# Tuning a nanobody against an immunoglobulin I-set domain

The target is an immunoglobulin I-set domain-containing protein from Parachela.

Target sequence: MSGMRKSPQITQKMSLHEAGDGSNLSIELRCTSHSEPQIAWLVNSAQVQDGGKYKLVFRKEGGADTYYASLTATGTTKNTSAPTKYEVRLRNDAGESMAWIQSFLG

Starting nanobody, numbered sequentially like the target: EVQLVESGGGVVQPGGSLRLSCAASGSDFSIYNMAWYRQAPGKQRELVALIYDDGIARSADSVKGRFTISRVNAKDTVYLQMNSLRPEDTALYYCYMQDWVTGGTEEYWGQGTLVTVSS

Structure prediction before any mutation:
Amino acid sequence: MSGMRKSPQITQKMSLHEAGDGSNLSIELRCTSHSEPQIAWLVNSAQVQDGGKYKLVFRKEGGADTYYASLTATGTTKNTSAPTKYEVRLRNDAGESMAWIQSFLG
Amino acid sequence: EVQLVESGGGVVQPGGSLRLSCAASGSDFSIYNMAWYRQAPGKQRELVALIYDDGIARSADSVKGRFTISRVNAKDTVYLQMNSLRPEDTALYYCYMQDWVTGGTEEYWGQGTLVTVSS
């Protein structure tokens, strides 16, 4: 039980790691939230689901209302025309937090 | 308070080279992804190159093979090496950093450094 209600608070910033050969990438972050947040991942503004190209992990970690989130994309190729935007949205009853990062891999 | 200061722009002939620098202050540079954008007259700002916190660098197809982004974390500096410059590379070049604070994502932009490629 936290002493103050806030939207989810990102405590470990969103980071992106590309495999050396460009065939996959992973994105991860951590947040705190007084209650389990709703999470959505968007790729170029379209929500994606766990399975197939995307593996999504969202779980509570030990301690202080902390949550881990990740997206892994497989079978990626370089987008020679425009970067791909990867976005996460985290929402609880106090509000929403949103973060995004770009990669040439899609 | 994050500040990004670009330098190294100038006037150069086609086929020439320039190296842009961006010095960052006010944050732990080593844990953020950095990028260069450019805006040519009459065009929208476009992403030119990006470099992740692990040092992996990528560039847009329009500059592939000619421009290379790099970083030196000990100096809090990102660079753009620009080779084989063409008149269409004429633009204001901006350093970019994406920083996260409690509650979301913040973006930081430098003021830009002008590159003019003309004969």

All structures and outcomes here come from computational prediction, and none has been measured in an assay.

## The CDR3 loop and an arginine in CDR2

The first design makes two replacements in the binder's CDR3, Gly103→Gln and Thr105→Ile. The glycine's backbone hydrogen-bonds to target Ser97, and the threonine rests against target Ala99. Our model estimates that the pair leaves binding about the same. Ile105 covers target Met98 through Trp100, but Gln103 loses the hydrogen bond, so gain and loss may cancel. The starting sequence remains the working design.

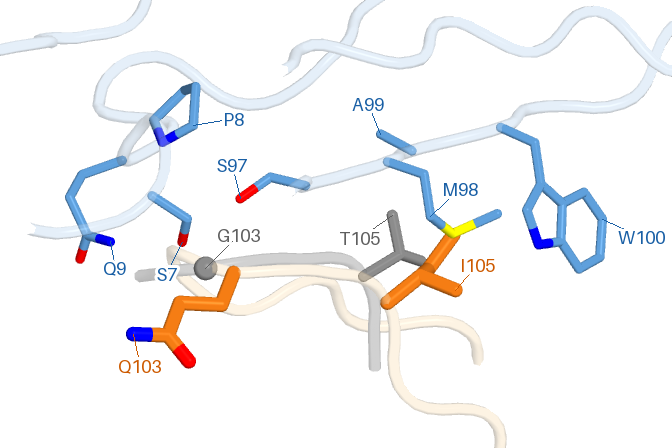
Gly103→Gln and Thr105→Ile near target Ser7 to Gln9 and Ser97 to Trp100, with old side chains gray, new ones orange and target residues blue. The close-ups each come from a single predicted structure, whose polar contacts are dashed; the text follows the consensus of the predictions, so the two can differ.

Next come Arg58→Asp and Gln98→Val. The arginine forms a salt bridge with target Glu18 and touches Phe104, while the glutamine bonds to the backbone of target Trp100. Benchmarked against the working design, this variant ranks far lower for predicted binding, and it cannot be placed reliably. Aspartate may repel Glu18, and valine has no polar side chain to offer.

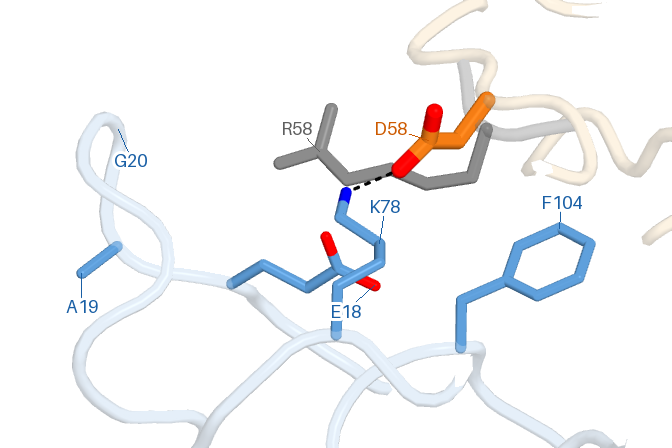
Arg58→Asp, with target Glu18, Lys78 and Phe104.

Thr102→Pro and Gly103→Asn alter a threonine lying against target Gln9 and the glycine bonded to Ser97. Taken together, they appear to favor binding strongly in the model. Pro102 keeps the Gln9 contact and adds a backbone-to-backbone hydrogen bond with target Ile10, while Asn103 only brushes the surface. Both restrict the backbone more than the old residues, which may hold the loop in a useful shape. This becomes the working design.

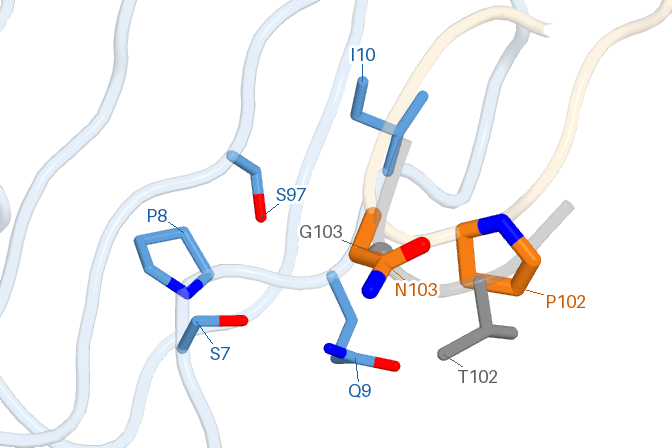
Thr102→Pro and Gly103→Asn, with target Ser7 to Ile10 and Ser97.

Pro102→Leu and Gly104→Ala replace that proline and a glycine grazing target Ile10 and Met98. In this model, the binder appears worse at binding the target. Leu102 holds no lasting contact, and Ala104 only skims Met98. Although Asn103 gains a backbone bond to Met98, losing the one to Ile10 may matter more.

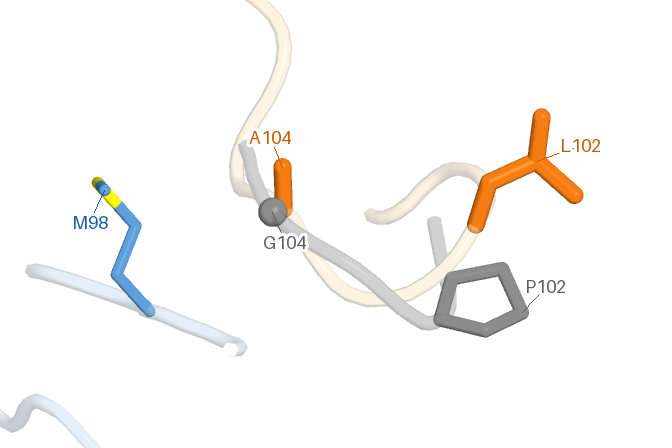
Pro102→Leu and Gly104→Ala near target Met98, with the old binder laid onto the new pose.

## Around target Lys13 and Ile101

Ile31→Glu and Trp100→Tyr change two binder residues at target Lys13: the isoleucine bonds to it through its backbone, and the tryptophan leans on it. Our model estimates essentially unchanged binding. Glu31 keeps the backbone bond, and Tyr100 meets target Lys13, Met14 and Ala99 while bonding to the backbone of target Trp100. Another aromatic ring seems acceptable here, but the pair is not kept.

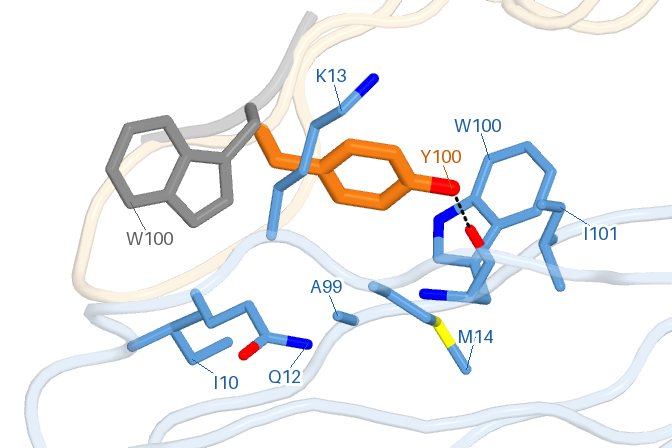
Trp100→Tyr, with target Ile10, Lys13, Met14 and Ala99 to Ile101.

In CDR2, Asp53→Glu and Asp54→Ser replace a salt-bridge partner of target Lys13 and a residue at the fringe of His17. The variant ranks below the working design for predicted binding. Glu53 merely grazes target Ser15, and Ser54 finds no stable partner. The salt bridge disappears even though position 53 stays acidic, suggesting that side-chain length matters.

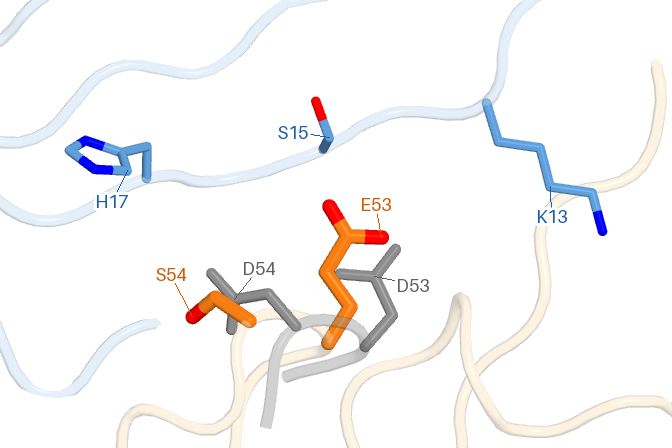
Asp53→Glu and Asp54→Ser, with target Lys13, Ser15 and His17.

Asn33→Tyr and Tyr52→Arg follow. The asparagine just reaches target Ile101, while the tyrosine covers Leu16 and Glu18 and hydrogen-bonds to Glu18 and Ser103. Together, the replacements appear to disfavor binding heavily, and the model finds no dependable arrangement. Removing a well-connected ring or crowding position 33 could each be responsible.

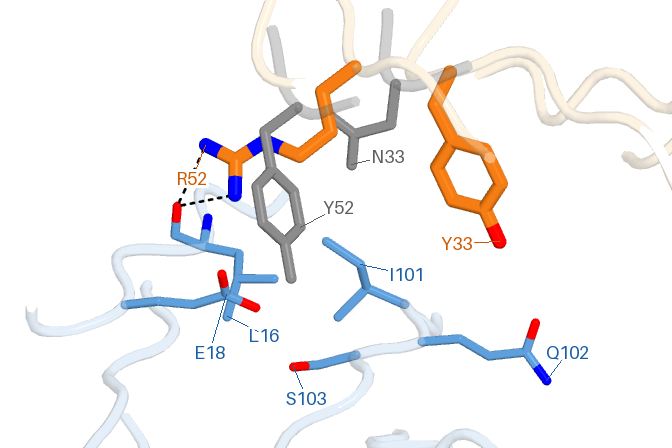
Tyr52→Arg and Asn33→Tyr, with target Leu16, Glu18 and Ile101 to Ser103.

Asn33→Gln lengthens that same lightly engaged asparagine by one carbon. In this model, it appears to make a better binder. Gln33 settles against target Ile101 and bonds to the backbone of Gln102, probably thanks to its extra reach. Neighboring Tyr32 also gains contacts with target Lys13 and Ile101, plus a bond to the backbone of target Trp100. The working design adopts Gln33.

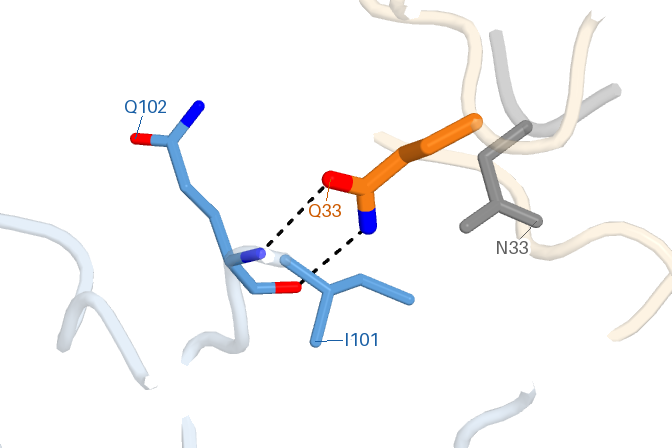
Asn33→Gln, with target Ile101 and Gln102.

## Where CDR2 and CDR3 meet the target's strands

Ile31→Val trims a residue now only skimming target Lys13, and Tyr52→Phe removes the hydroxyl from the tyrosine bonded to Glu18 and Ser103. Our model estimates diminished binding. Val31 makes a backbone bond to Lys13, and Phe52 still covers Leu16 and Glu18, but both of the tyrosine's hydrogen bonds are gone. The ring alone is probably not enough.

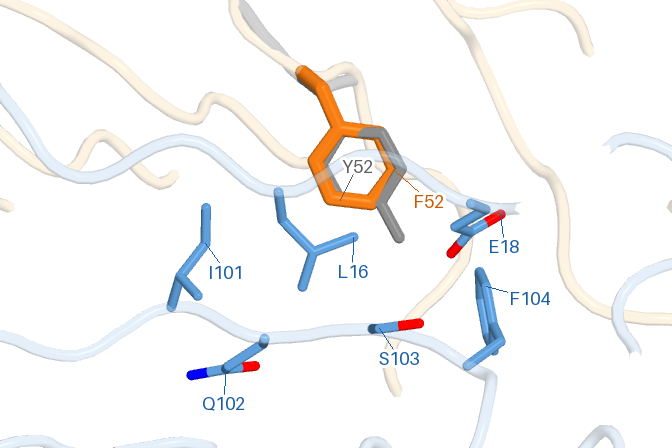
Tyr52→Phe, with target Leu16, Glu18 and Ile101 to Phe104.

Leu50→Met and Asn103→His replace a leucine resting on target Ser103 and Phe104 and an asparagine whose backbone pairs with Met98. Against the working design, the variant ranks lower for predicted binding. Both new residues keep those contacts, but binder Ser59 loses its bond to target Lys78 and Ala60 leaves Phe104. With other bonds forming elsewhere, the contacts give no clear explanation.

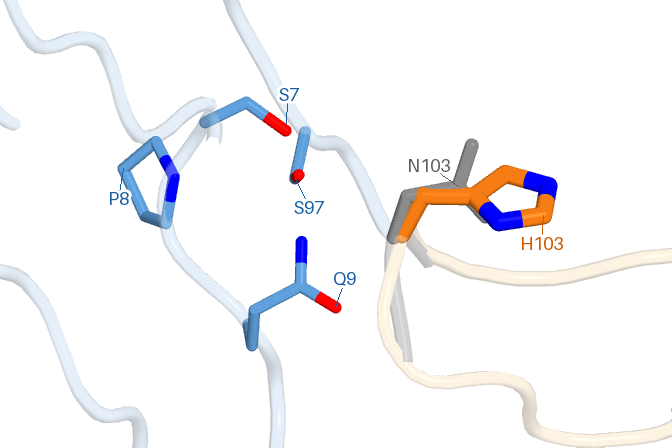
Asn103→His, with target Ser7 to Gln9 and Ser97.

Asp53→Asn neutralizes the partner of target Lys13, and Gly104→Pro replaces the glycine skirting Ile10, Met98 and Ala99. Jointly, they appear to disfavor binding severely, with no trustworthy complex predicted. The lost charge may be to blame, or proline may forbid a backbone shape that glycine allows.

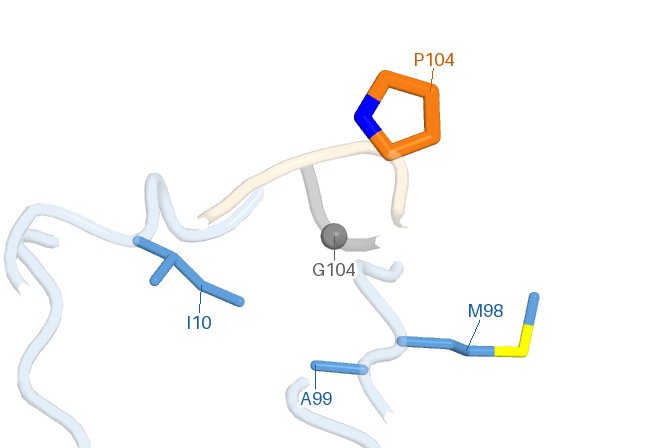
Gly104→Pro near target Ile10, Met98 and Ala99, with the variant laid onto the earlier design's pose.

Tyr52→Ser shrinks the tyrosine over target Leu16 and Glu18. It comes with Thr105→Pro, at a threonine now bonded to the backbones of target Met98 and Trp100. In this model, the binder appears far worse at binding. Ser52 falls out of stable contact, and Pro105 touches only Ala99. Serine is probably too short, and proline lacks both threonine's hydroxyl and its backbone NH.

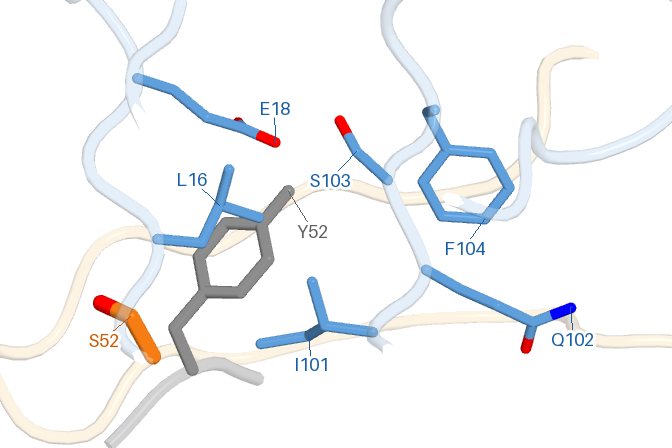
Tyr52→Ser, with target Leu16, Glu18 and Ile101 to Phe104.

## The two flanks of the interface

Ser59→Asn changes a residue that bonds to target Lys78 through its backbone. Our model estimates little or no change in binding. Asn59 keeps the bond, as expected for a contact that does not use the side chain. The working design retains serine.

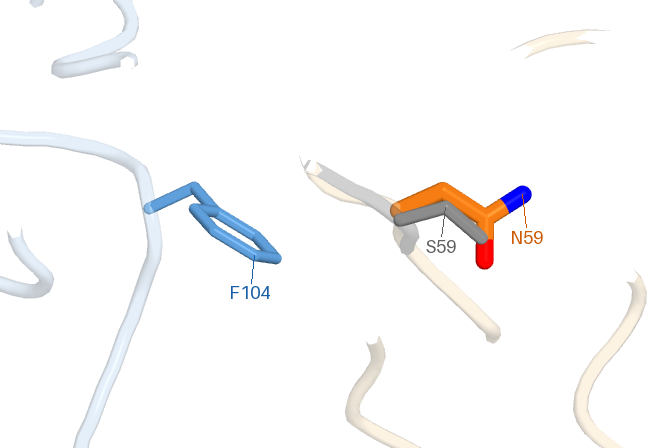
Ser59→Asn, with target Phe104.

Gln33→Ile and Trp100→Ile replace the glutamine at target Ile101 and Gln102, and the tryptophan now spanning Ile10, Thr11 and Lys13 with a bond to the Ile10 backbone. The variant ranks far below the working design for predicted binding. Ile33 still touches Ile101, and Ile100 meets Lys13 and Met14, but neither makes a hydrogen bond. Hydrophobic contact alone seems a poor substitute beside these exposed backbone groups.

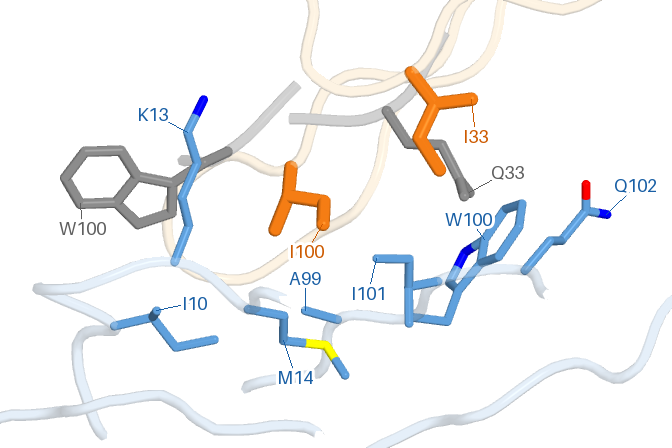
Trp100→Ile and Gln33→Ile, with target Ile10, Lys13, Met14 and Ala99 to Gln102.

Ser30→Asp and Ile56→Phe change a serine that only brushes target Lys13 and an isoleucine with no consistent partner. Taken together, they appear to favor binding in the model. Asp30 forms a salt bridge with Lys13, Phe56 lies against target Glu18, and binder Arg58 gains contacts with Ala19, Gly20 and Lys78. Either replacement could supply the benefit, and both enter the working design.

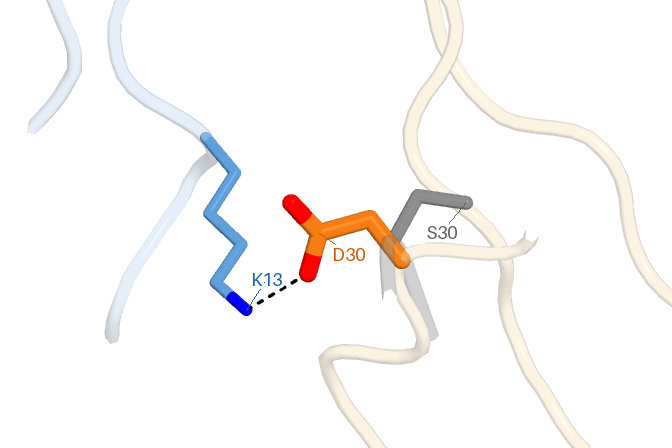
Ser30→Asp, with target Lys13.

Arg58→Asn is paired with Ser59→Asn. The arginine bridges to target Glu18, bonds to the backbones of Ala19 and Gly20, and touches Lys78 and Phe104, while the serine's backbone holds Lys78. In this model, the binder appears no better or worse at binding. Asn59 keeps its bond, and Asn58 touches Phe104 and hydrogen-bonds to Glu18 and Lys78, which may compensate for the salt bridge. Neither is carried forward.

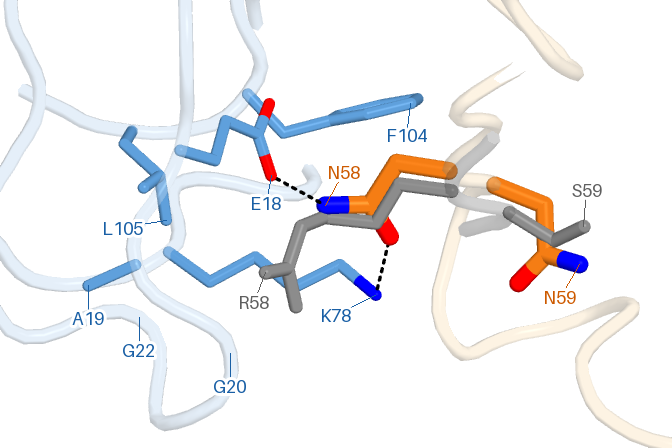
Arg58→Asn and Ser59→Asn, with target Glu18 to Gly20, Lys78 and Phe104.

Ser59→Trp and Pro102→Thr replace residues whose backbones bond to target Lys78 and Ile10, respectively. Our model estimates weaker binding. Trp59 preserves its bond, whereas Thr102 loses the link to Ile10 and only grazes Gln9. This fits a role for proline in shaping the loop, though the bulky tryptophan may also contribute.

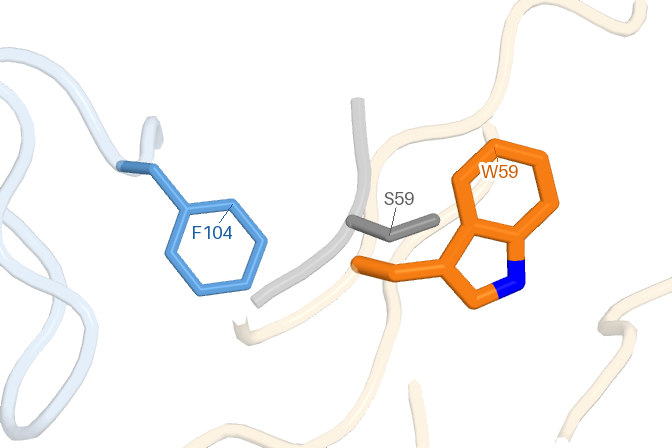
Ser59→Trp, with target Phe104.

Asn103→Gly restores the starting residue where the asparagine's backbone pairs with target Met98. Compared with the working design, it ranks lower for predicted binding. Gly103 loses that pairing, and binder Trp100 loses its bond to target Ile10. This single replacement shows that Asn103 contributes in the model, perhaps by steadying the loop.

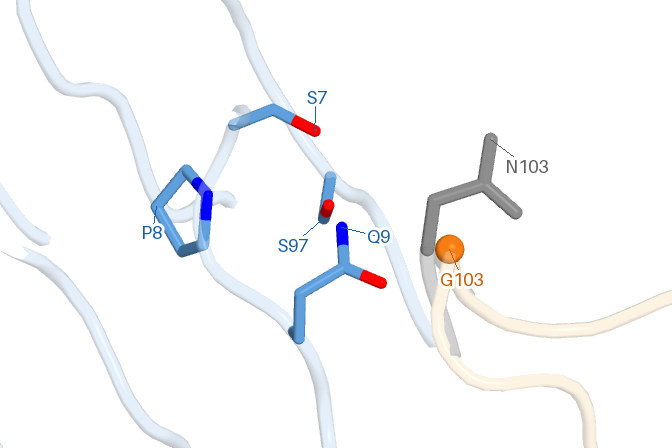
Asn103→Gly, with target Ser7 to Gln9 and Ser97.

## The complete interface

The best design carries Ser30→Asp, Asn33→Gln, Ile56→Phe, Thr102→Pro and Gly103→Asn. It ranks far above the starting nanobody for predicted binding, and its interface is modelled with confidence.

Final sequence: EVQLVESGGGVVQPGGSLRLSCAASGSDFDIYQMAWYRQAPGKQRELVALIYDDGFARSADSVKGRFTISRVNAKDTVYLQMNSLRPEDTALYYCYMQDWVPNGTEEYWGQGTLVTVSS

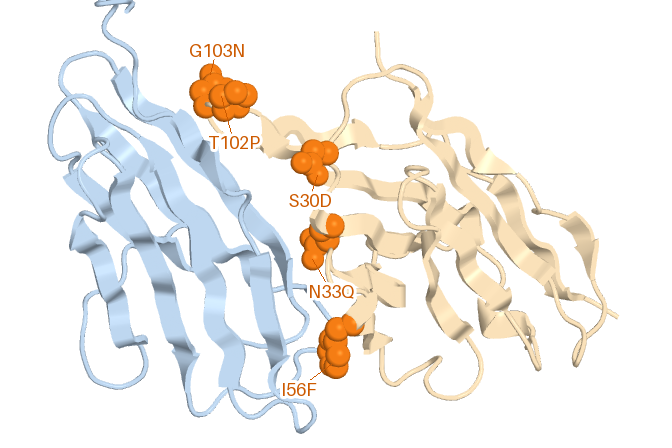
The final complex, with the target pale blue, the binder pale orange and the side chains that differ from the start as orange spheres.

The predictions favor a CDR3 that hydrogen-bonds to the target's backbone at Ile10, Met98 and Trp100, using binder Pro102, Asn103 and Thr105 alongside an aromatic residue at 100. In CDR1, Tyr32 and Gln33 cover target Ile101, with glutamine supplying the reach and polarity to bond to the Gln102 backbone. Target Lys13 suits short acidic side chains at binder positions 30 and 53.

Around target Glu18, the predictions favor both the ring and the hydroxyl of binder Tyr52, with Phe56 nearby and a hydrogen-bond donor, arginine or asparagine, at 58. Binder Leu47, Leu50 and Ala60 give target Phe104 nonpolar partners, while position 59 works through its backbone and accepts serine or asparagine.

The changes to avoid, mostly inferred from paired replacements, are an acid at 58, loss of Tyr52 or Asp53, isoleucine at 33 or 100, glycine at 103, and proline at 104 or 105.